# Tuning a minibinder against thiamine phosphate synthase

The target is thiamine phosphate synthase from Phascolarctobacterium succinatutens, an enzyme of vitamin B1 biosynthesis. The binding site spans several largely hydrophobic strands and their neighbouring helices and loops.

The target sequence, possibly only part of the enzyme: MSELPLIAVTDSATCPRPLAEQIELLAKLTELRPQAIILRAKSLNKAAYRKLALQAQQSCKAAVIPLILHSDWQLASELGIKKLHLPLALLRQLPTCERAHFTWLSTSVHSVEEAIEAQALGATVLIAGH

The starting 64-residue minibinder: MSIEEKLEEVREIAEKIAKPIARYLRSDEDLYGSYVVYDPDKGSIHVYDPEGNLLFFLSVPIEQ

This is the structural model for those sequences.
Amino acid sequence: MSELPLIAVTDSATCPRPLAEQIELLAKLTELRPQAIILRAKSLNKAAYRKLALQAQQSCKAAVIPLILHSDWQLASELGIKKLHLPLALLRQLPTCERAHFTWLSTSVHSVEEAIEAQALGATVLIAGH
Amino acid sequence: MSIEEKLEEVREIAEKIAKPIARYLRSDEDLYGSYVVYDPDKGSIHVYDPEGNLLFFLSVPIEQ
Repeated sequence: MSELPLIAVTDSATCPRPLAEQIELLAKLTELRPQAIILRAKSLNKAAYRKLALQAQQSCKAAVIPLILHSDWQLASELGIKKLHLPLALLRQLPTCERAHFTWLSTSVHSVEEAIEAQALGATVLIAGH
Repeated sequence: MSIEEKLEEVREIAEKIAKPIARYLRSDEDLYGSYVVYDPDKGSIHVYDPEGNLLFFLSVPIEQ
């Protein structure tokens, strides 16, 4: 098996395991250890997601694994997190001045057409299929 | 490599690594009974606990 970078995506709304345990588990994957973790939490309001992001930030620091926030670019900037994942719909809305804050800007694409659009919108990383 | 070729390569890689991941999950006592489903439509590897809850999923990025 080749050593290819992997991105792990959490979903705290569906996972019964505490977030810190989930991050520790992902960090233990030796040969398949993810390059970074996208903190995805469907159905959380902004306040709940902020609380989760603070927990994830501490856990990712302890596990020495980069954290990527999902969707909330204002929160990412506030917390000093320079890695962001946006659904394509939100990438279309991202102001140019906010885009400059991020060294990692990923989006999920489901077709060649979406991949071309995402590149034109400034995505630095494409993720197939979400 | 064209973007079409990159997308197909990512799908193929995800499909190939699903079995090693499943083997790893069976050896981890905290994940005993967990299972892996490769979703070809999404090109990602979904990891579920024995009760069917989605724990996380893994994807292969395409860097620009």

The binder meets this site mainly through its first helix and third strand. Each mutant is made from the working design, the best so far, and compared with it. All structures and binding outcomes here are computed, and none has been measured.

## 1. L7Y

True or false: L7Y would impair recognition of the target?

Result: False; predicted recognition stays steady. On the binder's helix, leucine touches target V112, and tyrosine also reaches V109 and S111. The wider footprint brings no clear benefit, so leucine stays.

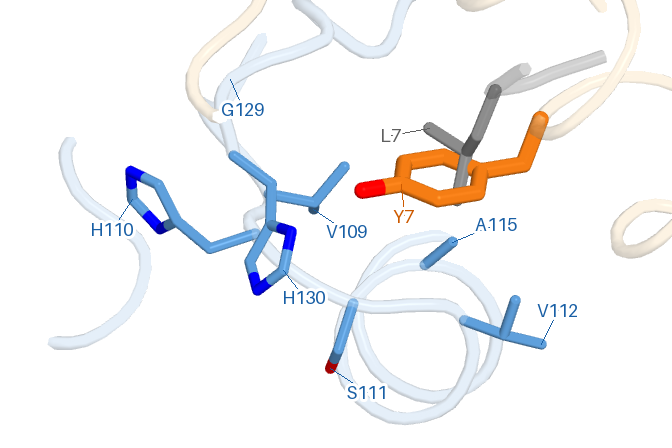
L7Y near V109, S111 and V112, with the old side chain gray, the new one orange and target residues blue. Each close-up shows one of several predicted models, with close polar atoms joined by dashes; the discussion ignores those that don't recur across predictions.

## 2. S59T

S59T: keep or toss, binding-wise?

Result: Either; predicted binding is unaffected. Threonine preserves the strand's backbone hydrogen bond to target I7 and adds packing against I127, while binder I3 loses target L126. The working design retains serine.

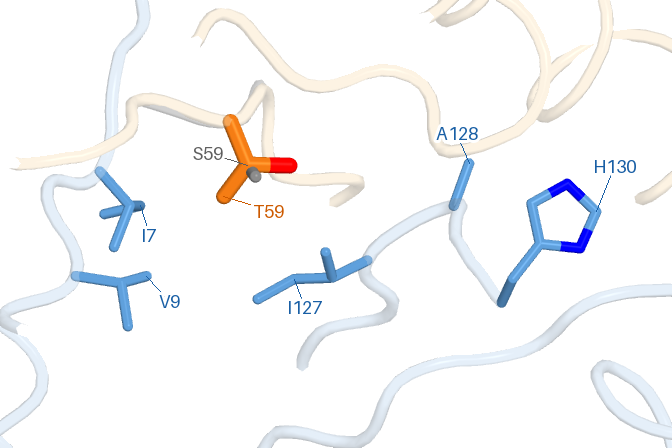
S59T beside target I7 and I127.

## 3. P61V

Does P61V raise binding?

Result: It doesn't; predicted binding is flat. Valine keeps this strand position's contacts with target P5 and I7 and adds V125 and I127. Its backbone NH, which proline lacks, allows a hydrogen bond to target P5. Binder I3 loses target L126, however, and proline stays.

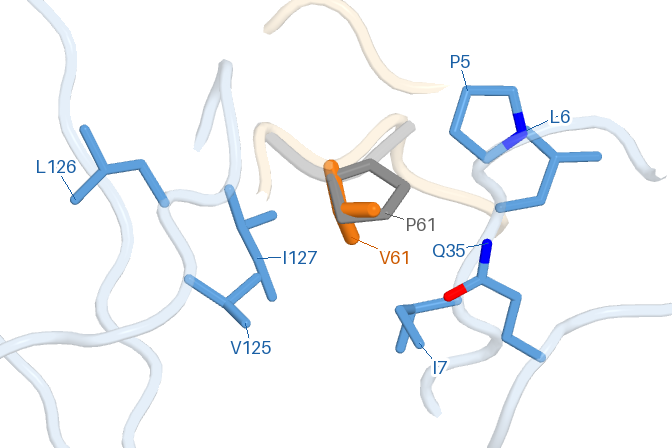
P61V among target P5, I7, V125 and I127.

## 4. L58V

Assume L58V is introduced. Is binding predicted to drop?

Result: Yes, it is predicted to drop. Leucine on the binder's strand rests against target A8, whereas valine touches L6 instead. Binder P61 gains target L6, and binder I3 loses target L126. The shorter side chain probably fills this hydrophobic spot less well, and is set aside.

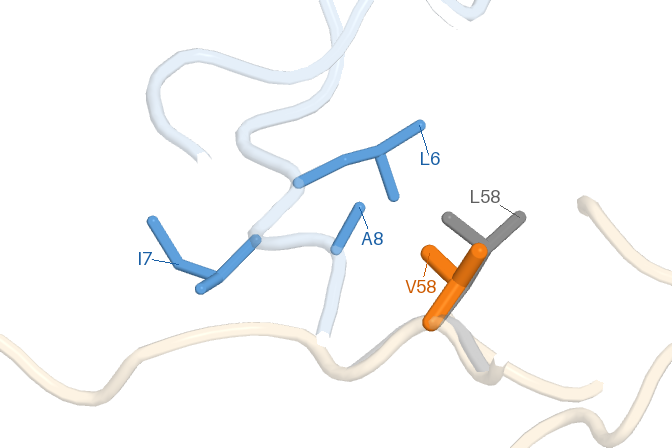
L58V beside target L6, I7 and A8.

## 5. F57D and I62L

Is the F57D and I62L mutant expected to keep, gain or lose binding?

Result: It is expected to keep it. On the strand, aspartate trades phenylalanine's packing against target V9 and H130 for a salt bridge to R40. Leucine holds target L126 and adds A128. The binder's helix sheds contacts with target L32, V112 and L126, perhaps offsetting the gains. Neither mutation is adopted.

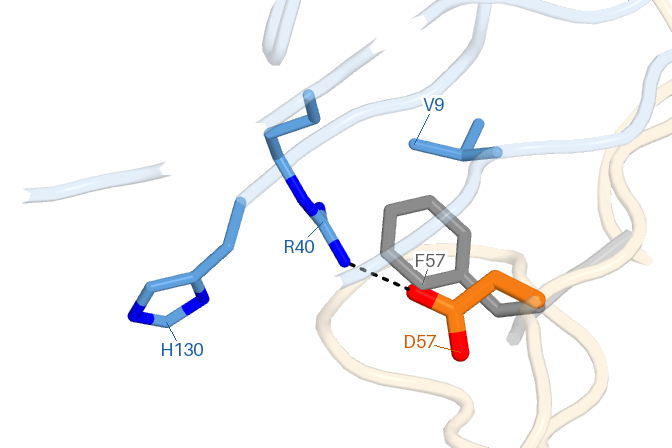
F57D near target V9, R40 and H130.

## 6. V10E and N53S

Could V10E with N53S cost the binder some of its grip?

Result: Yes, the predicted grip loosens greatly, and the pair is dropped. Binder V10, in the helix, grazes target A128, while binder N53, in a loop, leans on target P16. The mutant cannot be placed reliably, so its contacts offer no explanation.

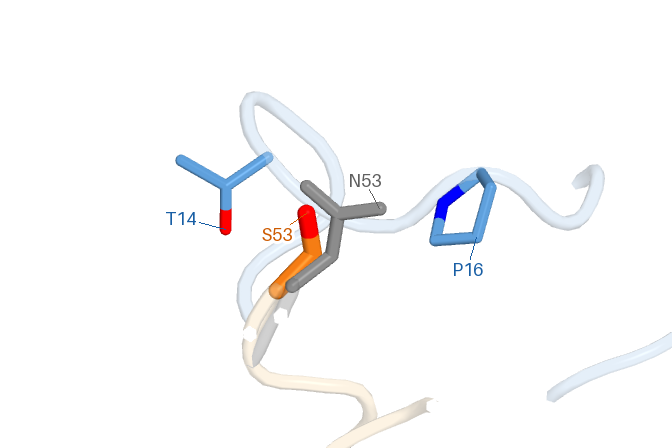
N53S near target T14 and P16.

## 7. I17Y

True or false: I17Y would impair recognition?

Result: False; predicted recognition improves. Isoleucine on the binder's helix touches only target M1, at the chain's tip. Tyrosine lies against target L4 and P5, and binder L58 picks up target L6. The broad ring plausibly finds a firmer seat on this nonpolar stretch. I17Y joins the working design.

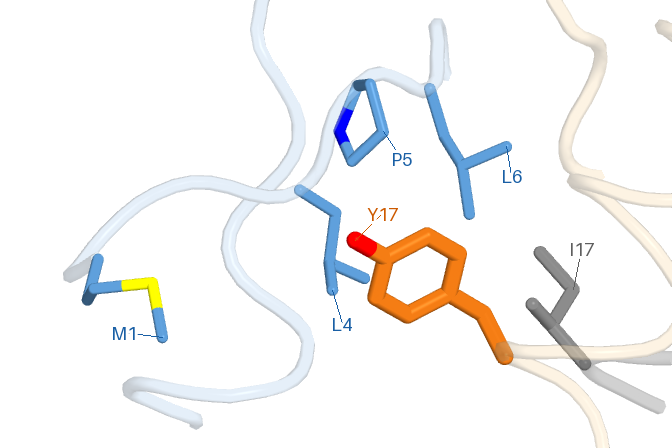
I17Y beside target M1, L4, P5 and L6.

## 8. E4I and L58K

E4I with L58K: keep or toss?

Result: Toss; predicted binding is far worse. Beforehand, binder E4 in the helix touches target V112, and binder L58 touches target L6 and A8. No trustworthy arrangement emerges afterwards. A lysine charge among nonpolar neighbours is a plausible cause, though E4I may contribute.

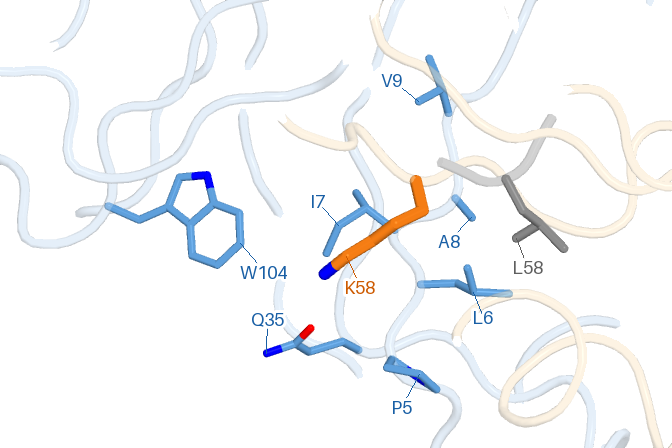
L58K laid onto the earlier design's pose, near target L6, I7 and A8.

## 9. I21Q and L54F

Do I21Q and L54F raise binding?

Result: They don't; they lower predicted binding sharply. Polar glutamine gives up the helix contacts that isoleucine makes with target L4 and L32, and binder Y24 loses target K28 and L29. In the binder's loop, F54 still touches target D11 but lacks the backbone hydrogen bond to T14. Either mutation could be responsible, and both are discarded.

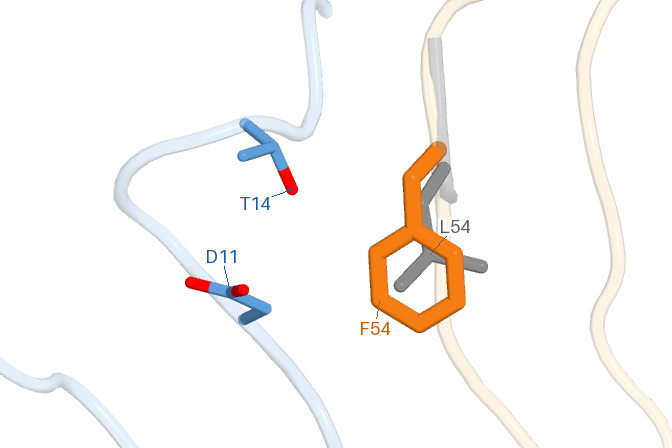
L54F beside target D11 and T14.

## 10. L25E and L58M

Suppose L25E and L58M are introduced. Is binding predicted to drop?

Result: Yes, a steep drop is predicted, so neither is kept. Binder L25, in the helix, has no consistent target partner, while binder L58 sits against target L6 and A8. The mutant's placement is too uncertain to reveal which change hurts.

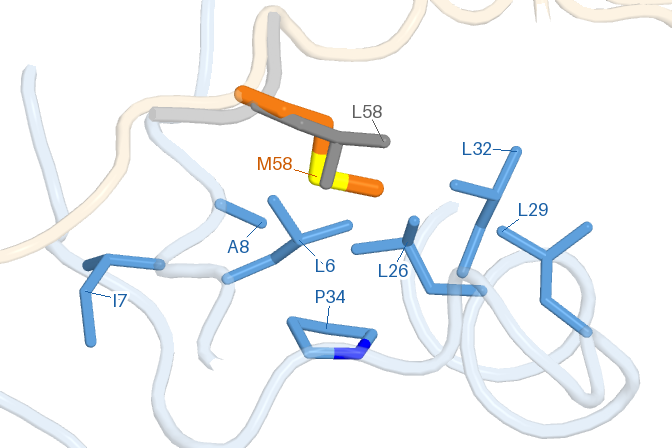
L58M near target L6, A8, L26 and L32.

## 11. P20R and E63K

Should we expect P20R with E63K to keep, gain or lose binding?

Result: A gain is expected. Glutamate 63 on the binder's strand only brushes the target, whereas lysine hydrogen-bonds to target Q35 and lies against W104. Its long, positively tipped side chain suits an aromatic neighbour. Helix position 20 makes no lasting contact either way, but removing proline could steady the helix, so the credit is unresolved. Both carry forward.

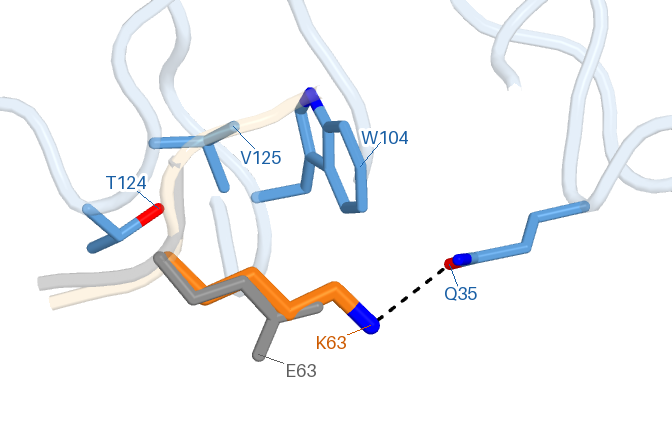
E63K beside target Q35 and W104.

## 12. N53Q

Could N53Q weaken the binder's hold?

Result: No, the modelled hold stays as before. Both amide side chains rest on target P16, so the extra length finds nothing new. The loop keeps its asparagine.

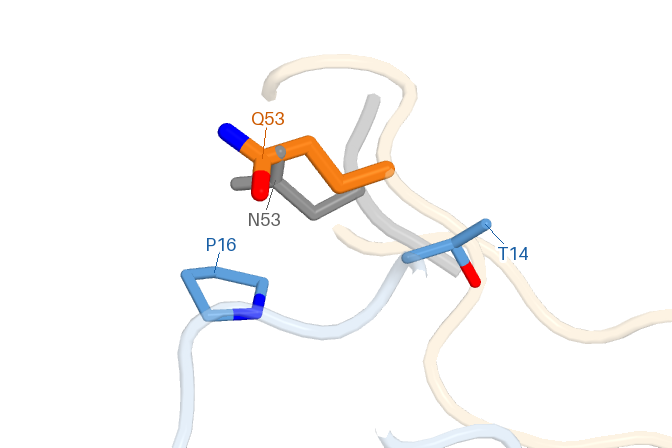
N53Q near target T14 and P16.

## 13. I62D

True or false: I62D would impair recognition?

Result: True; predicted recognition suffers badly. Aspartate retains both the backbone hydrogen bond and the packing with target L126, so the contacts alone don't explain it. Pressing a charge against leucine probably costs favourable interactions with water. Isoleucine stays.

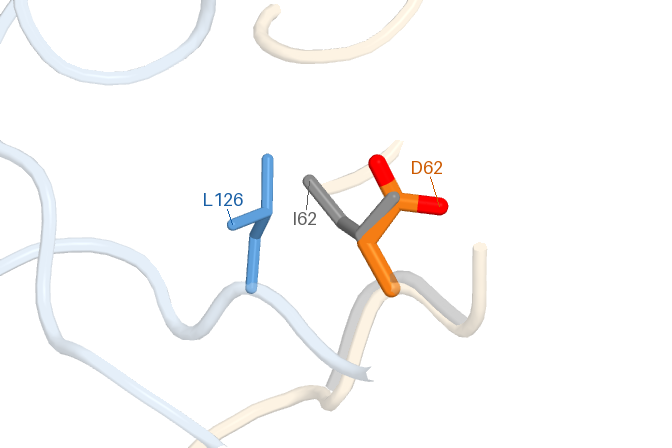
I62D beside target L126.

## 14. K42T and P61A

K42T with P61A: keep or toss?

Result: Either; computed binding is about level. In the binder's loop, threonine keeps target H130 and adds G129. On the strand, alanine exchanges packing against target L6 and I7 for a backbone hydrogen bond to P5. Elsewhere, new contacts with target L4 may balance packing lost at P5 and L126. The working design is unchanged.

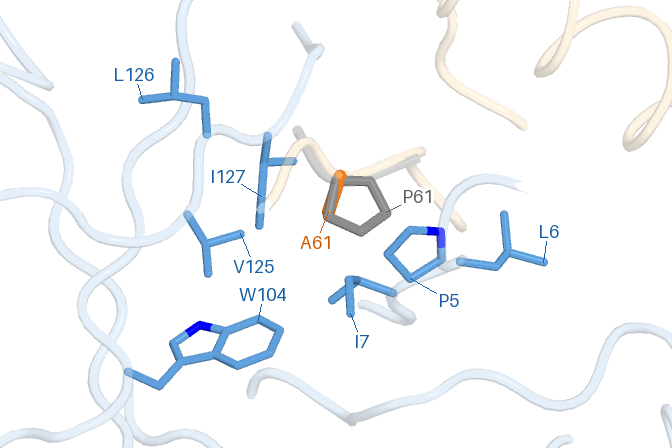
P61A near target P5, L6 and I7.

## 15. I13F

Does I13F raise binding?

Result: It doesn't; it lowers predicted binding. Neither side chain at this helix position consistently touches the target, leaving the loss unexplained by contacts. Isoleucine remains.

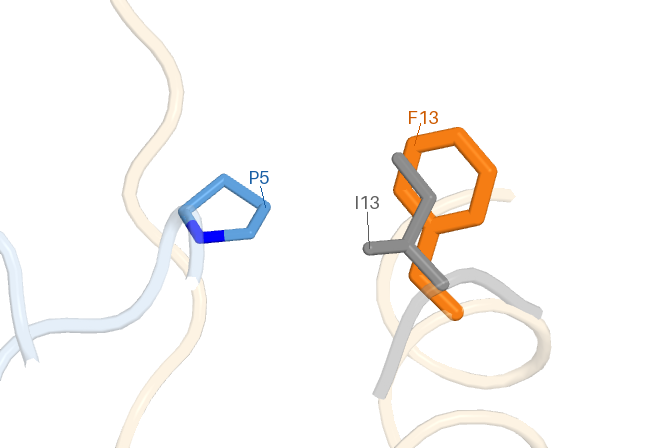
I13F near target P5.

## 16. F57E and L58F

Assume F57E and L58F are made together. Is binding predicted to drop?

Result: No, it is predicted to rise. Glutamate preserves the backbone bond and packing with target V9 and adds a salt bridge to R40. Phenylalanine keeps target L6 and A8 while reaching L4, L26 and L32, apparently filling a hydrophobic hollow. Target L25 also changes partners, from binder L31 to binder F56. Neither mutation is tested alone, and both enter the working design.

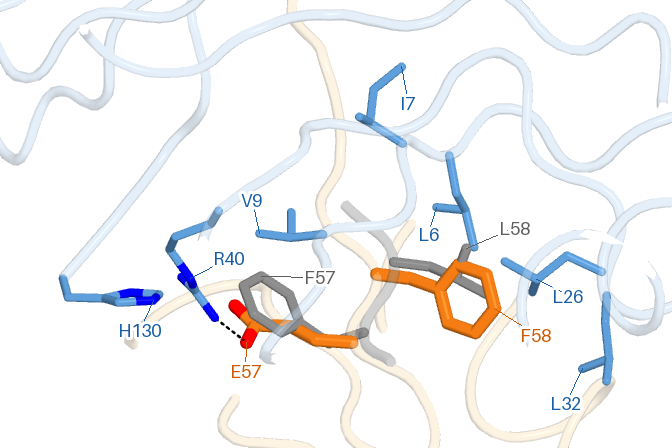
L58F and F57E among target L6, V9, L26, L32 and R40.

## 17. L55E

Is L55E expected to keep, gain or lose binding?

Result: It is expected to gain. Leucine on the binder's strand touches target P16. Glutamate instead forms a salt bridge with target R17, while the backbone hydrogen bond to Q22 persists. Pairing opposite charges seems worth more here than the nonpolar contact, and L55E is adopted.

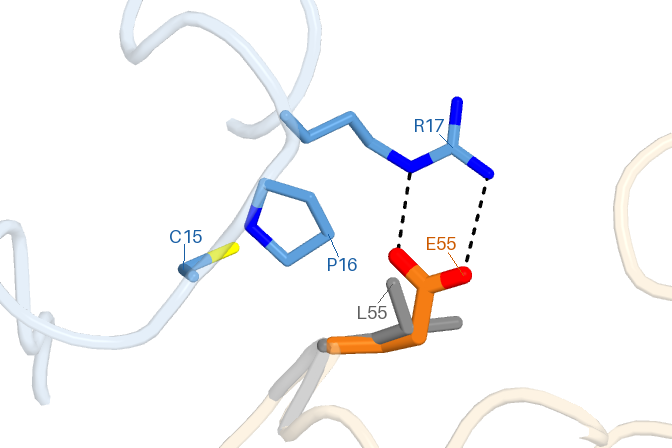
L55E beside target C15, P16 and R17.

## 18. L54T and F56H

Could L54T with F56H cost the binder some grip?

Result: Yes, a great deal of its predicted grip. Binder F56 nestles among target Q22, L25, L26 and L32, but the smaller, more polar histidine retains only L26. Binder E55 also loses its bond to target Q22. Threonine, replacing a loosely engaged leucine, touches target D11 and hydrogen-bonds to T14. This makes histidine the likelier culprit, though both are rejected.

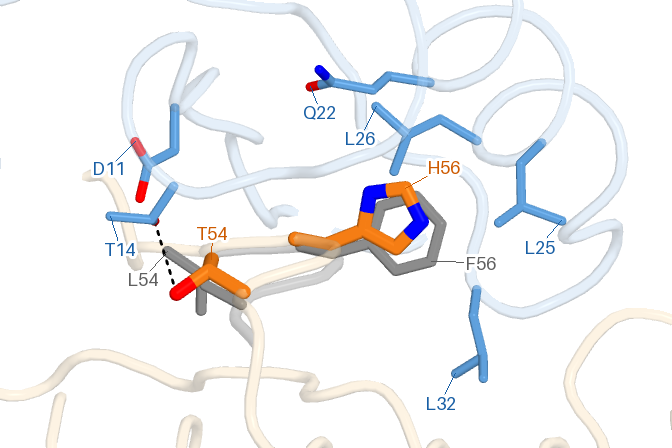
F56H and L54T near target D11, T14, Q22 and L26.

## 19. I3L and I21L

True or false: I3L with I21L would impair recognition?

Result: True; predicted recognition weakens. On the binder's helix, L3 keeps target A115 and adds I116, but binder L21 holds only target L32, losing L4. Binder Y17 shifts from target L4 and P5 to L6 and L32. Even a change in branching appears able to rearrange this packing. Neither mutation is kept.

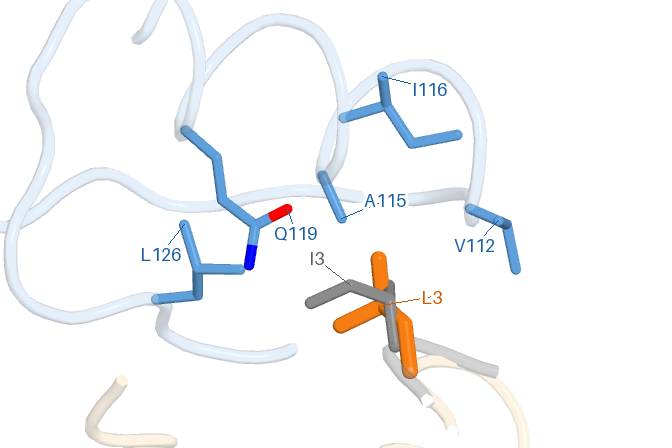
I3L near target A115, I116 and L126.

## The final design

The best design carries I17Y, P20R, L55E, F57E, L58F and E63K. It is predicted to bind far better than the start, with a confidently modelled interface.

Its sequence: MSIEEKLEEVREIAEKYAKRIARYLRSDEDLYGSYVVYDPDKGSIHVYDPEGNLEFEFSVPIKQ

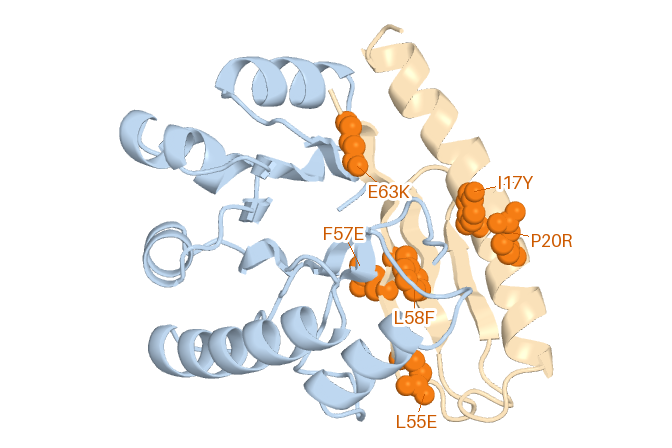
The final complex, with the target pale blue, the binder pale orange and side chains that differ from the start as orange spheres.

## What this target wants

The predictions favor a binder strand whose backbone pairs with target V9, I7 and L126 through positions 57, 59 and 62. Its main anchors are hydrophobic: phenylalanines at 56 and 58 against the target's leucine-rich surface, and isoleucine, or perhaps leucine, at 62. On the binder's helix, they favor tyrosine at 17 against target L4 and P5, and isoleucine at 21 against target L4 and L32.

Charge is favored where it has a partner. Binder E55 meets target R17, binder E57 meets target R40, and binder K63 meets target Q35 and W104, although only E55 is tested alone.

The predictions argue against shrinking binder position 58 to valine, placing aspartate at 62 or enlarging 13 to phenylalanine. Paired mutations suggest, less firmly, avoiding polar or charged replacements at 10, 21, 25, 56 and 58. Extra contacts alone, as at 7, 59 and 61, need not improve predicted binding.